The target is a bacterial phosphoglycerate mutase. The site considered here combines several loops with a helical stretch that displays tryptophans among acidic residues, so it offers a binder both nonpolar surface and charged groups.

Target sequence: MNKLAYQHYSVTADLLEKVPSDRAVVILLRHSIRDELPPDGIGYMLPITEEGKQQGAKFGQILGDRLKTLHSSPLARCVETAEALNKGAGLDLPITEDRLLGDPGAFVIDGEIAWSNWERLGSKGVMRHLVTENDALPGMARPGEAAHRLVSHMLAASENRLGVHVFVTHDSLVMATAARLLGEPLDQGSYPDYLEGVFFWQGDGGIHTAYRSWFSVREPLLAGL

The starting design is a minibinder of 63 residues with three helices.

Starting sequence: MSEEQKEYLISLIAKYESVREEYEEFKKNGIKSKKLAEELRQVKKELFVFLWKNGLDFHFLFQ

Predicted starting complex, target first:
């Protein structure tokens, strides 16, 4: 038996030790382990695996009493990840479903117009644009502005309550939001792992961001108005 | 989502799968149907808009 199975939450758990403990901290977190999506496209109901539940609970235990609010995309595996965090922390927090945590959620303004960007550019092309370009694709928000709005939304939802506020989402949303709040190019080929997340909090100089080995501080979007 | 929205999504996915399979079968036989291509494009748009509005994942449409 392999007793040293990789713990997908480990990068995020290590980072948790480096973020402030005296204020509200937001984590935008990729859902836990799932099986490969079916080729026929019926993936929206695909649950997290039993290992995914176990690792979600282990991360929940690490969060413990620091965990203050739980939010999730409506997608089943995101909700199940939040449920696992609750169980691991020994809590029974309400899980607030949030449409903005969908994929690509906050980056789309008008889906009737925006959908053709994926047709024309492919998923990789759209992601490259969201990570690297400043102008808006048709039907989409300017990427930097959308990322800042999402982070402001999450910070507001935390209501300045001391502790950790978790927002469960998809790898694409974590990647695009982290890239914009960090402000310099992330490795575009290295998407977040299961249970990997980006941290945000209010601090000296503005919004602080922590992701993997990167830290940044950026002024709030309102400073640019 | 409501149960009605879930049923609609299931029916829309079934429509997508049916059109996609027929399009891919024609393509395997060396036939590129403009009618099927446009039908596939339209159902993908419908799915994209519905999934986006409900905060769901649509990446499977554009692999």
């Amino acid at each position: 038996m392999n007793k040293l199975a990789y713990q997908h939450y480990s990068v995020t758990a290590d980072l948790l030790e480096k973020v402030p403990s005296d204020r509200a901290v937001v984590i935008l977190l990729r859902h836990s382990i799932r099986d490969e999506l079916p080729p026929d496209g019926i993936g929206y109901m695909l649950p997290i695996t039993e290992e995914g539940k176990q690792q979600g609970a282990k991360f929940g235990q690490i969060l413990g009493d620091r965990l203050k609010t739980l939010h999730s995309s409506p997608l089943a595996r995101c909700v199940e990840t939040a449920e696992a965090l609750n169980k691991g922390a020994g809590l029974d927090l309400p899980i607030t479903e949030d449409r903005l945590l969908g994929d690509p959620g906050a980056f789309v303004i008008d889906g009737e117009i925006a959908w053709s960007n994926w047709e024309r550019l492919g998923s990789k092309g759209v992601m490259r644009h969201l990570v690297t370009e400043n102008d808006a694709l048709p039907g989409m928000a300017r990427p930097g502005e959308a990322a800042h709005r999402l982070v402001s939304h999450m910070l507001a939802a935390s209501e300045n309550r001391l502790g950790v506020h978790v927002f469960v989402t998809h790898d694409s949303l974590v990647m695009a939001t982290a890239a914009r709040l960090l402000g310099e190019p992330l490795d575009q080929g290295s998407y977040p792992d299961y249970l990997e997340g980006v941290f945000f909090w209010q601090g000296d100089g503005g919004i602080h961001t922590a992701y993997r080995s990167w830290f940044s501080v950026r002024e709030p979007l309102l400073a640019g108005l | 989502m409501s149960e009605e929205q879930k049923e609609y999504l299931i029916s829309l996915i079934a429509k997508y799968e049916s059109v996609r399979e027929e399009y891919e079968e024609f393509k395997k036989n060396g036939i590129k149907s403009k009618k099927l291509a446009e039908e596939l494009r339209q159902v993908k748009k419908e799915l994209f808009v519905f999934l986006w509005k409900n905060g769901l994942d649509f990446h499977f449409l554009f692999q």

Every structure and effect described here is computed rather than measured. Each step makes a substitution in the incumbent, the best binder so far.

Following Val49Glu, the first step, the complex is predicted to be far less stable. Val49, in the binder's second helix, rests against target Gly111 and Glu112. The variant cannot be placed reliably, but a plausible cause is that it brings a negative charge up against the target's own glutamate. Valine stays.

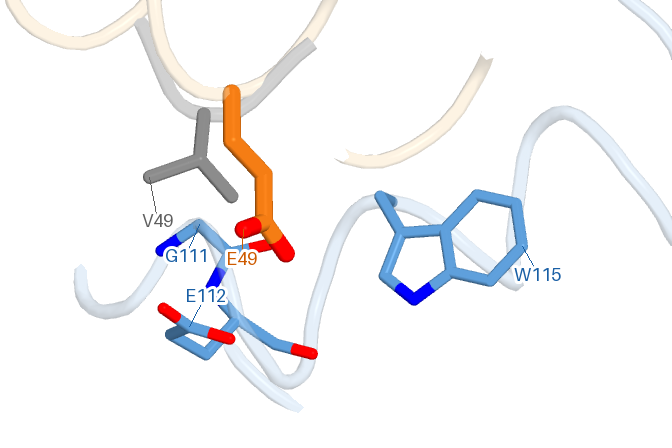
Val49Glu is overlaid on the earlier pose, with the old side chain gray, the new one orange, and target Gly111, Glu112 and Trp115 blue. The close-ups each come from a single predicted structure, whose polar contacts are dashed; only those that persist from model to model count as bonds in the text.

Carrying Phe48Trp, the modelled complex appears far less stable than the incumbent. Phe48, also in the second helix, lies against target Gly111, Ala114, Trp115 and Trp118. No dependable pose emerges with tryptophan, whose larger ring may not fit this nonpolar patch, and phenylalanine is retained.

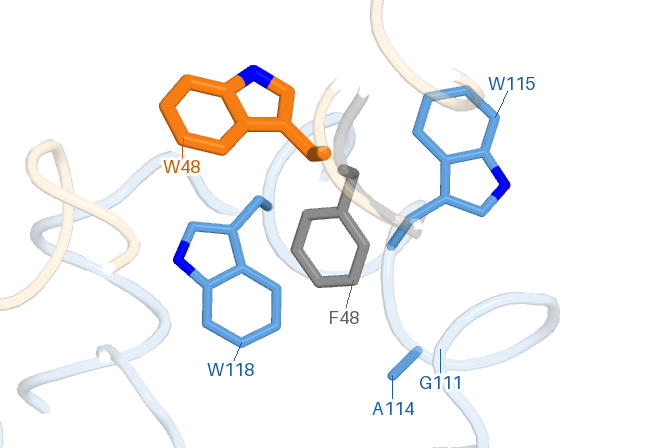
Phe48Trp is overlaid on the earlier pose beside target Gly111, Ala114, Trp115 and Trp118.

Set against the incumbent, the Glu17Tyr variant is expected to bind much more weakly and is dropped. Glu17, in the first helix, only grazes target Asp40, Gly41 and Ile42, and the variant's placement is uncertain. Such marginal contacts do not explain so large a loss.

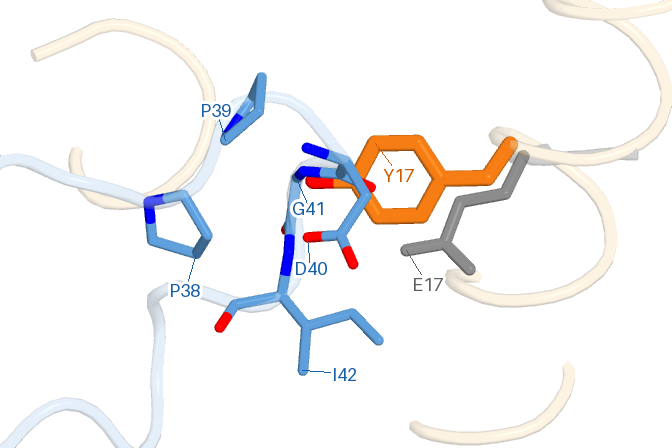
Glu17Tyr is overlaid on the earlier pose near target Asp40, Gly41 and Ile42.

Once Gly55Asn is introduced, the binder is predicted to hold the target far more loosely. Gly55 sits in the loop after the second helix, where its backbone hydrogen-bonds to target Ser73. The variant has no well-defined pose, perhaps because this loop needs the compactness or backbone freedom of glycine, which is kept.

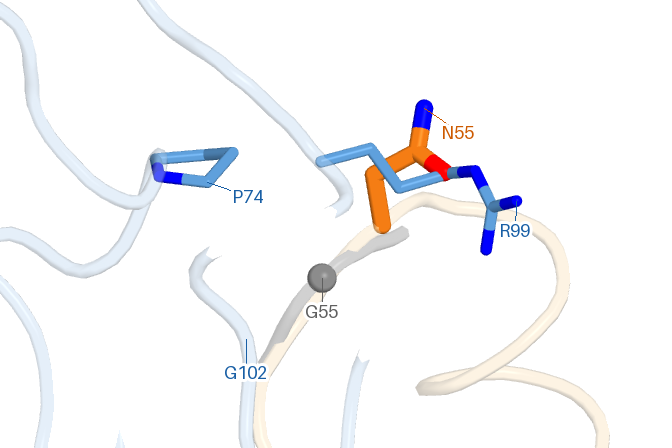
Gly55Asn is overlaid on the earlier pose near target Pro74, Arg99 and Gly102.

After His59Asn, predicted binding is much looser. His59, in the third helix, forms a hydrogen bond with target Asp103. Asparagine can also donate hydrogen bonds but may lack the reach or geometry needed, although no trustworthy pose is available to confirm this. The incumbent stands.

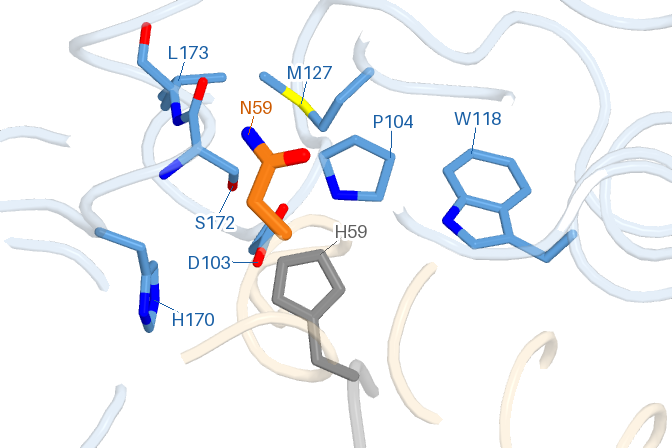
His59Asn is overlaid on the earlier pose near target Asp103, Pro104, Trp118 and His170.

Following Lys45Phe, the computed stability of the complex falls sharply. From the second helix, Lys45 forms a salt bridge with target Glu112 and lies along target Trp115. Phenylalanine could in principle meet the tryptophan but cannot pair with the acid, which may be why the variant finds no clear binding position. It is discarded.

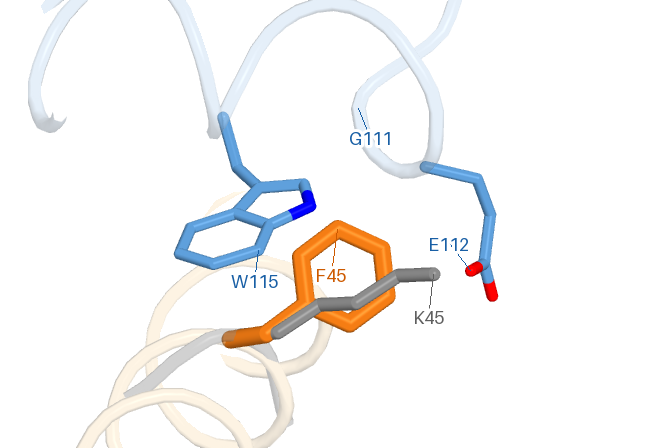
Lys45Phe is overlaid on the earlier pose beside target Gly111, Glu112 and Trp115.

With Trp52Met, the modelled complex appears less stable than the incumbent. Trp52, in the second helix, covers target Val108, Ile109, Asp110 and Gly111 and makes a backbone hydrogen bond to target Arg99. The methionine's contacts are uncertain, but a slender, flexible chain probably replaces a broad ring poorly. Tryptophan remains.

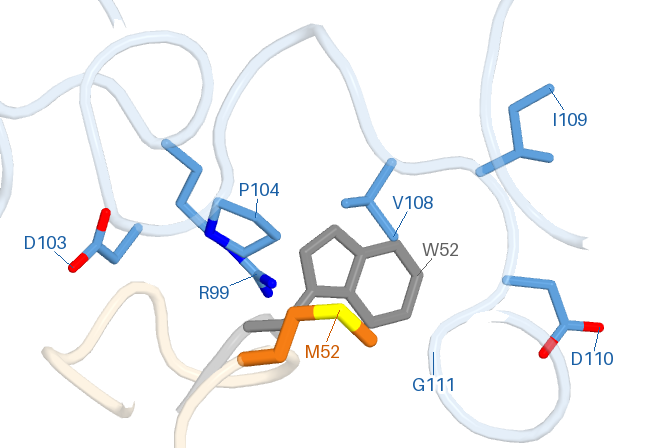
Trp52Met is shown with target Arg99, Val108, Ile109, Asp110 and Gly111.

Compared with the incumbent, the Phe62Tyr variant is predicted to bind far more weakly and is set aside. Phe62, in the third helix, nestles against target Trp115, Trp118 and Glu119. Tyrosine adds only a hydroxyl, yet the pose becomes unreliable, suggesting that the group lacks either room or a polar partner.

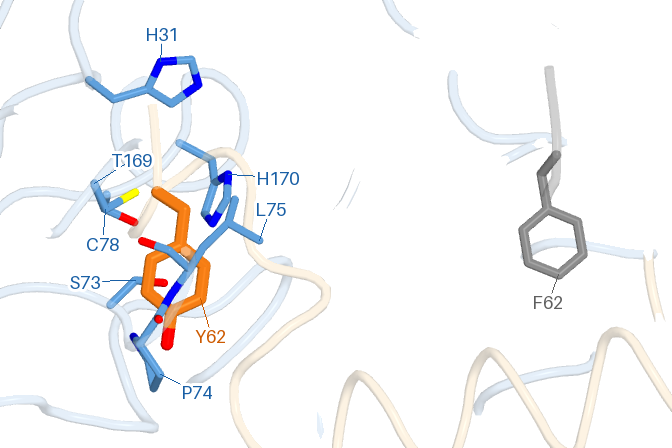
Phe62Tyr is overlaid on the earlier pose, with target Ser73, Pro74, Leu75 and His170 drawn.

Once Asp57Glu is introduced, the binder is expected to bind more tightly. Asp57, in the loop before the third helix, touches target Leu75 and His170 and forms a salt bridge with target Arg77, close to the like-charged target Asp103. Glutamate keeps the bridge, trades the Leu75 contact for packing against Asp103, and adds a hydrogen bond to His170. Its extra methylene presumably gives the carboxylate a more useful reach, and this variant becomes the incumbent.

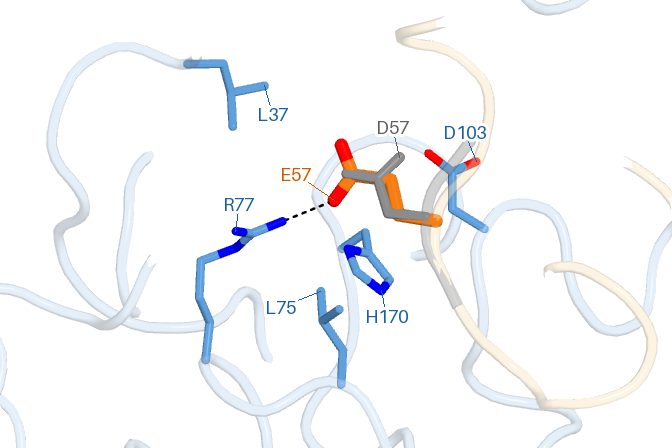
Asp57Glu is shown with target Leu75, Arg77, Asp103 and His170.

After Phe58Val, predicted binding is tighter than in the new incumbent. Phe58, in the third helix, contacts target Asp103, Pro104 and Trp118. Valine still meets Pro104 and Trp118, and its backbone now hydrogen-bonds to that of Asp103. Elsewhere, binder Trp52 reaches target Pro104 and binder His59 gains a hydrogen bond to target Ser123. The smaller side chain may let the main chain settle closer, and it is carried forward with Glu57.

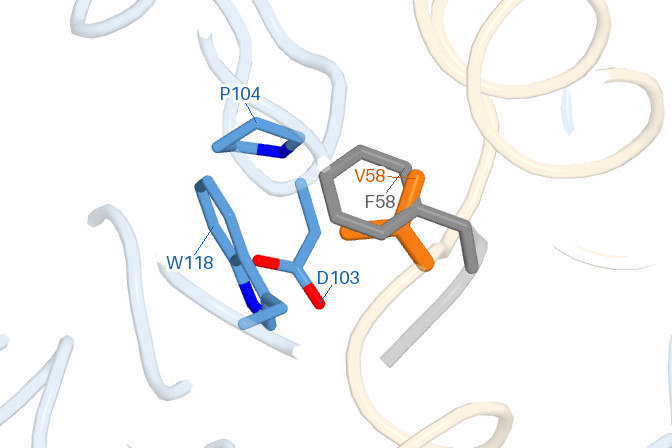
Phe58Val is shown with target Asp103, Pro104 and Trp118.

Following Lys45Phe, now made in the Asp57Glu/Phe58Val background, the complex is again predicted to be far less stable. The incumbent's lysine still pairs with target Glu112 and leans on target Trp115, whereas the variant cannot be positioned with confidence. The gains elsewhere apparently do not make this lysine dispensable, so it stays.

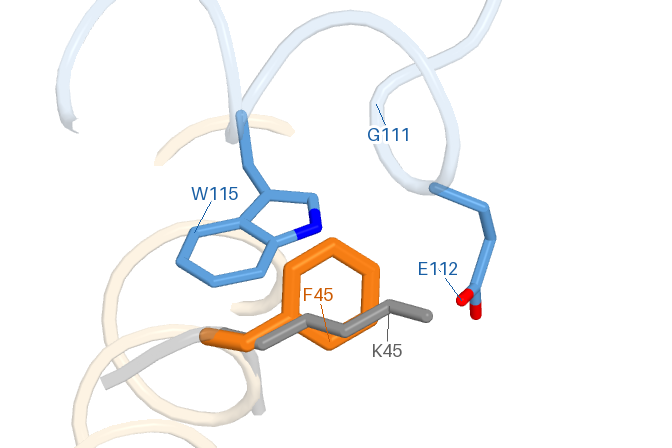
Lys45Phe is superimposed on the earlier pose near target Gly111, Glu112 and Trp115.

Carrying Glu57Tyr, the modelled complex appears much less stable than the incumbent. The substitution removes the carboxylate that pairs with target Arg77 and hydrogen-bonds to target His170, and no reliable pose results. Any relief of repulsion from target Asp103 seems outweighed by that loss or by the ring's bulk. Glutamate is retained.

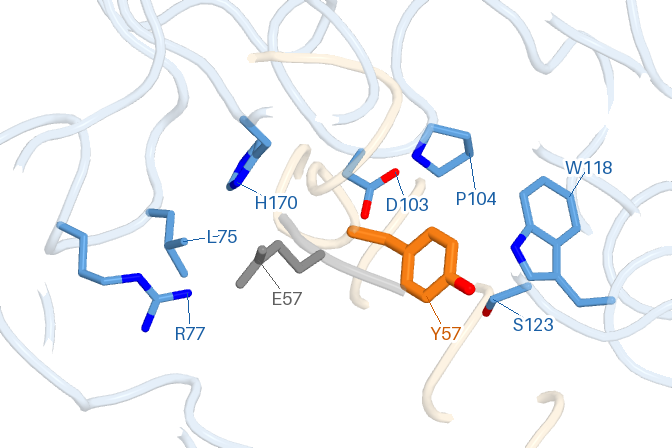
Glu57Tyr is overlaid on the earlier pose near target Leu75, Arg77, Asp103 and His170.

Relative to the incumbent, the Lys45Asn variant is expected to bind far more weakly and is rejected. Its placement is unresolved, but a short, neutral amide cannot form the salt bridge to target Glu112 and offers little surface to target Trp115. Together with the phenylalanine results, this suggests that the position needs lysine's charge, its length, or both.

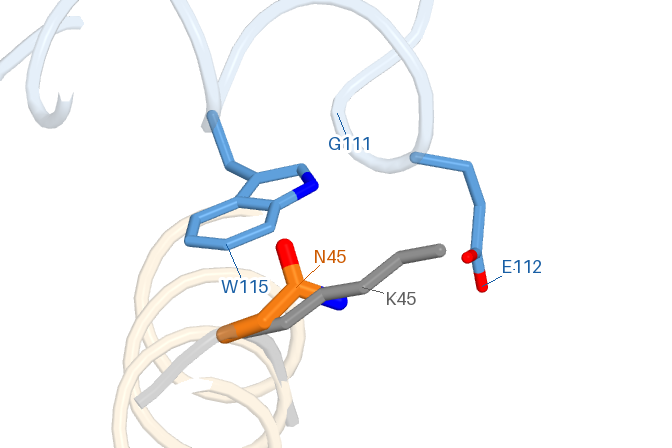
Lys45Asn is overlaid on the earlier pose beside target Gly111, Glu112 and Trp115.

Once Phe60Gly is introduced, the binder is predicted to bind more tightly. Phe60, in the third helix, presses on target Leu37 and Gly41, which glycine hardly reaches. In the variant, binder Ile13, Tyr16 and Glu17 gain contact with target Asp40. Meanwhile binder Tyr16 leaves target Ile42, binder Trp52 leaves target Asp110, and binder His59 loses a hydrogen bond to target Ser123. Removing the ring may let the first helix seat better, though this mixed exchange does not settle the cause. The variant becomes the incumbent.

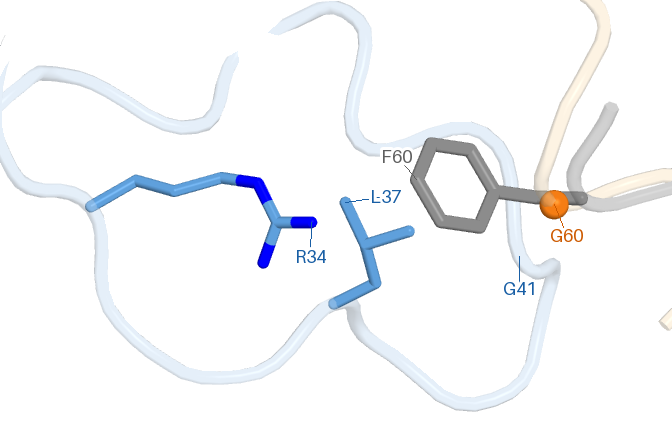
Phe60Gly is shown with target Arg34, Leu37 and Gly41.

After Phe62Tyr in this updated background, predicted binding is again far looser, with no dependable pose. The incumbent's Phe62 still lies against target Trp115, Trp118 and Glu119. The repeated result supports the inference that this patch accommodates a hydroxyl poorly, and phenylalanine stays.

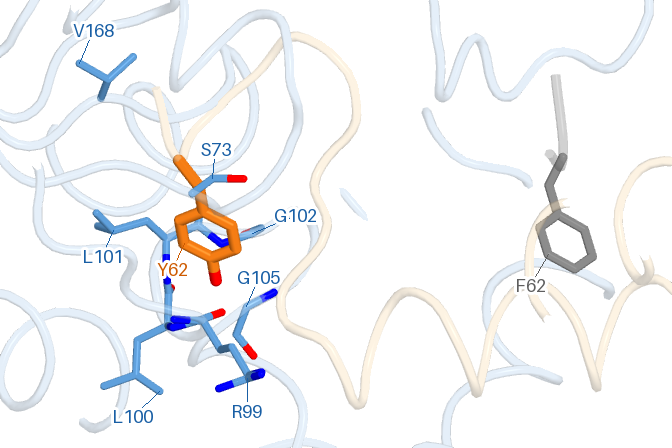
Phe62Tyr is overlaid on the earlier pose, with target Ser73, Arg99, Gly102 and Gly105 drawn.

Following Glu57Tyr, retried with Gly60 present, the complex is computed to be far less stable. The incumbent's Glu57 now lies near target Asp171 as well as Asp103, while still engaging target Arg77 and His170. The tyrosine variant has no secure placement, so even among these acids the carboxylate seems worth its cost, and it is kept.

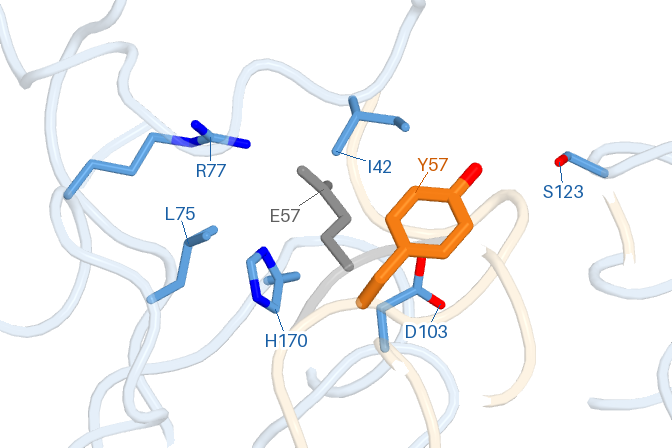
Glu57Tyr is superimposed on the earlier pose near target Arg77, Asp103, Ser123 and His170.

The best design overall is Asp57Glu/Phe58Val/Phe60Gly, which has a confidently modelled interface and is predicted to bind far better than the starting design.

Final sequence: MSEEQKEYLISLIAKYESVREEYEEFKKNGIKSKKLAEELRQVKKELFVFLWKNGLEVHGLFQ

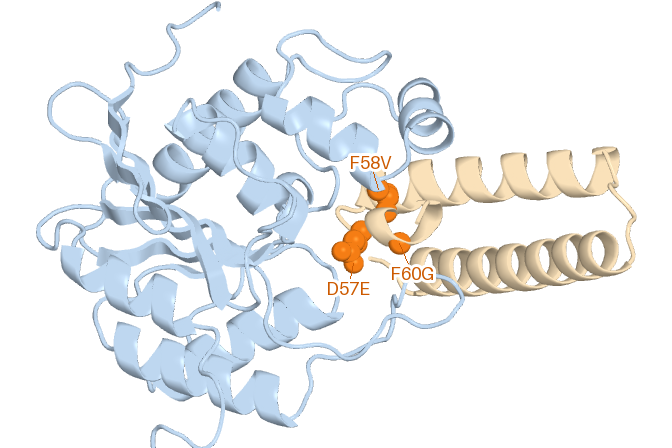
The whole final complex is shown with the target pale blue, the binder pale orange, and the side chains that differ from the start as orange spheres.

The predictions favor a binder that covers the target's Trp115 and Trp118 with phenylalanines at positions 48 and 62, and spreads a tryptophan at 52 over the loop around target Val108. Beside these, they favor a small nonpolar valine at 49 and a long, positive lysine at 45 facing target Glu112. Binder Arg41 pairs similarly with target Glu119, although no substitution tests it.

Around target Asp103, the predictions favor close backbone contact and well-placed polar groups: glycine at binder position 55, glutamate at 57 to reach target Arg77 and His170, compact valine at 58, histidine at 59 and glycine at 60. They disfavor an acid at 49, a neutral replacement at 45, a larger ring at 48, methionine at 52, asparagine at 55 or 59, and tyrosine at 17, 57 or 62.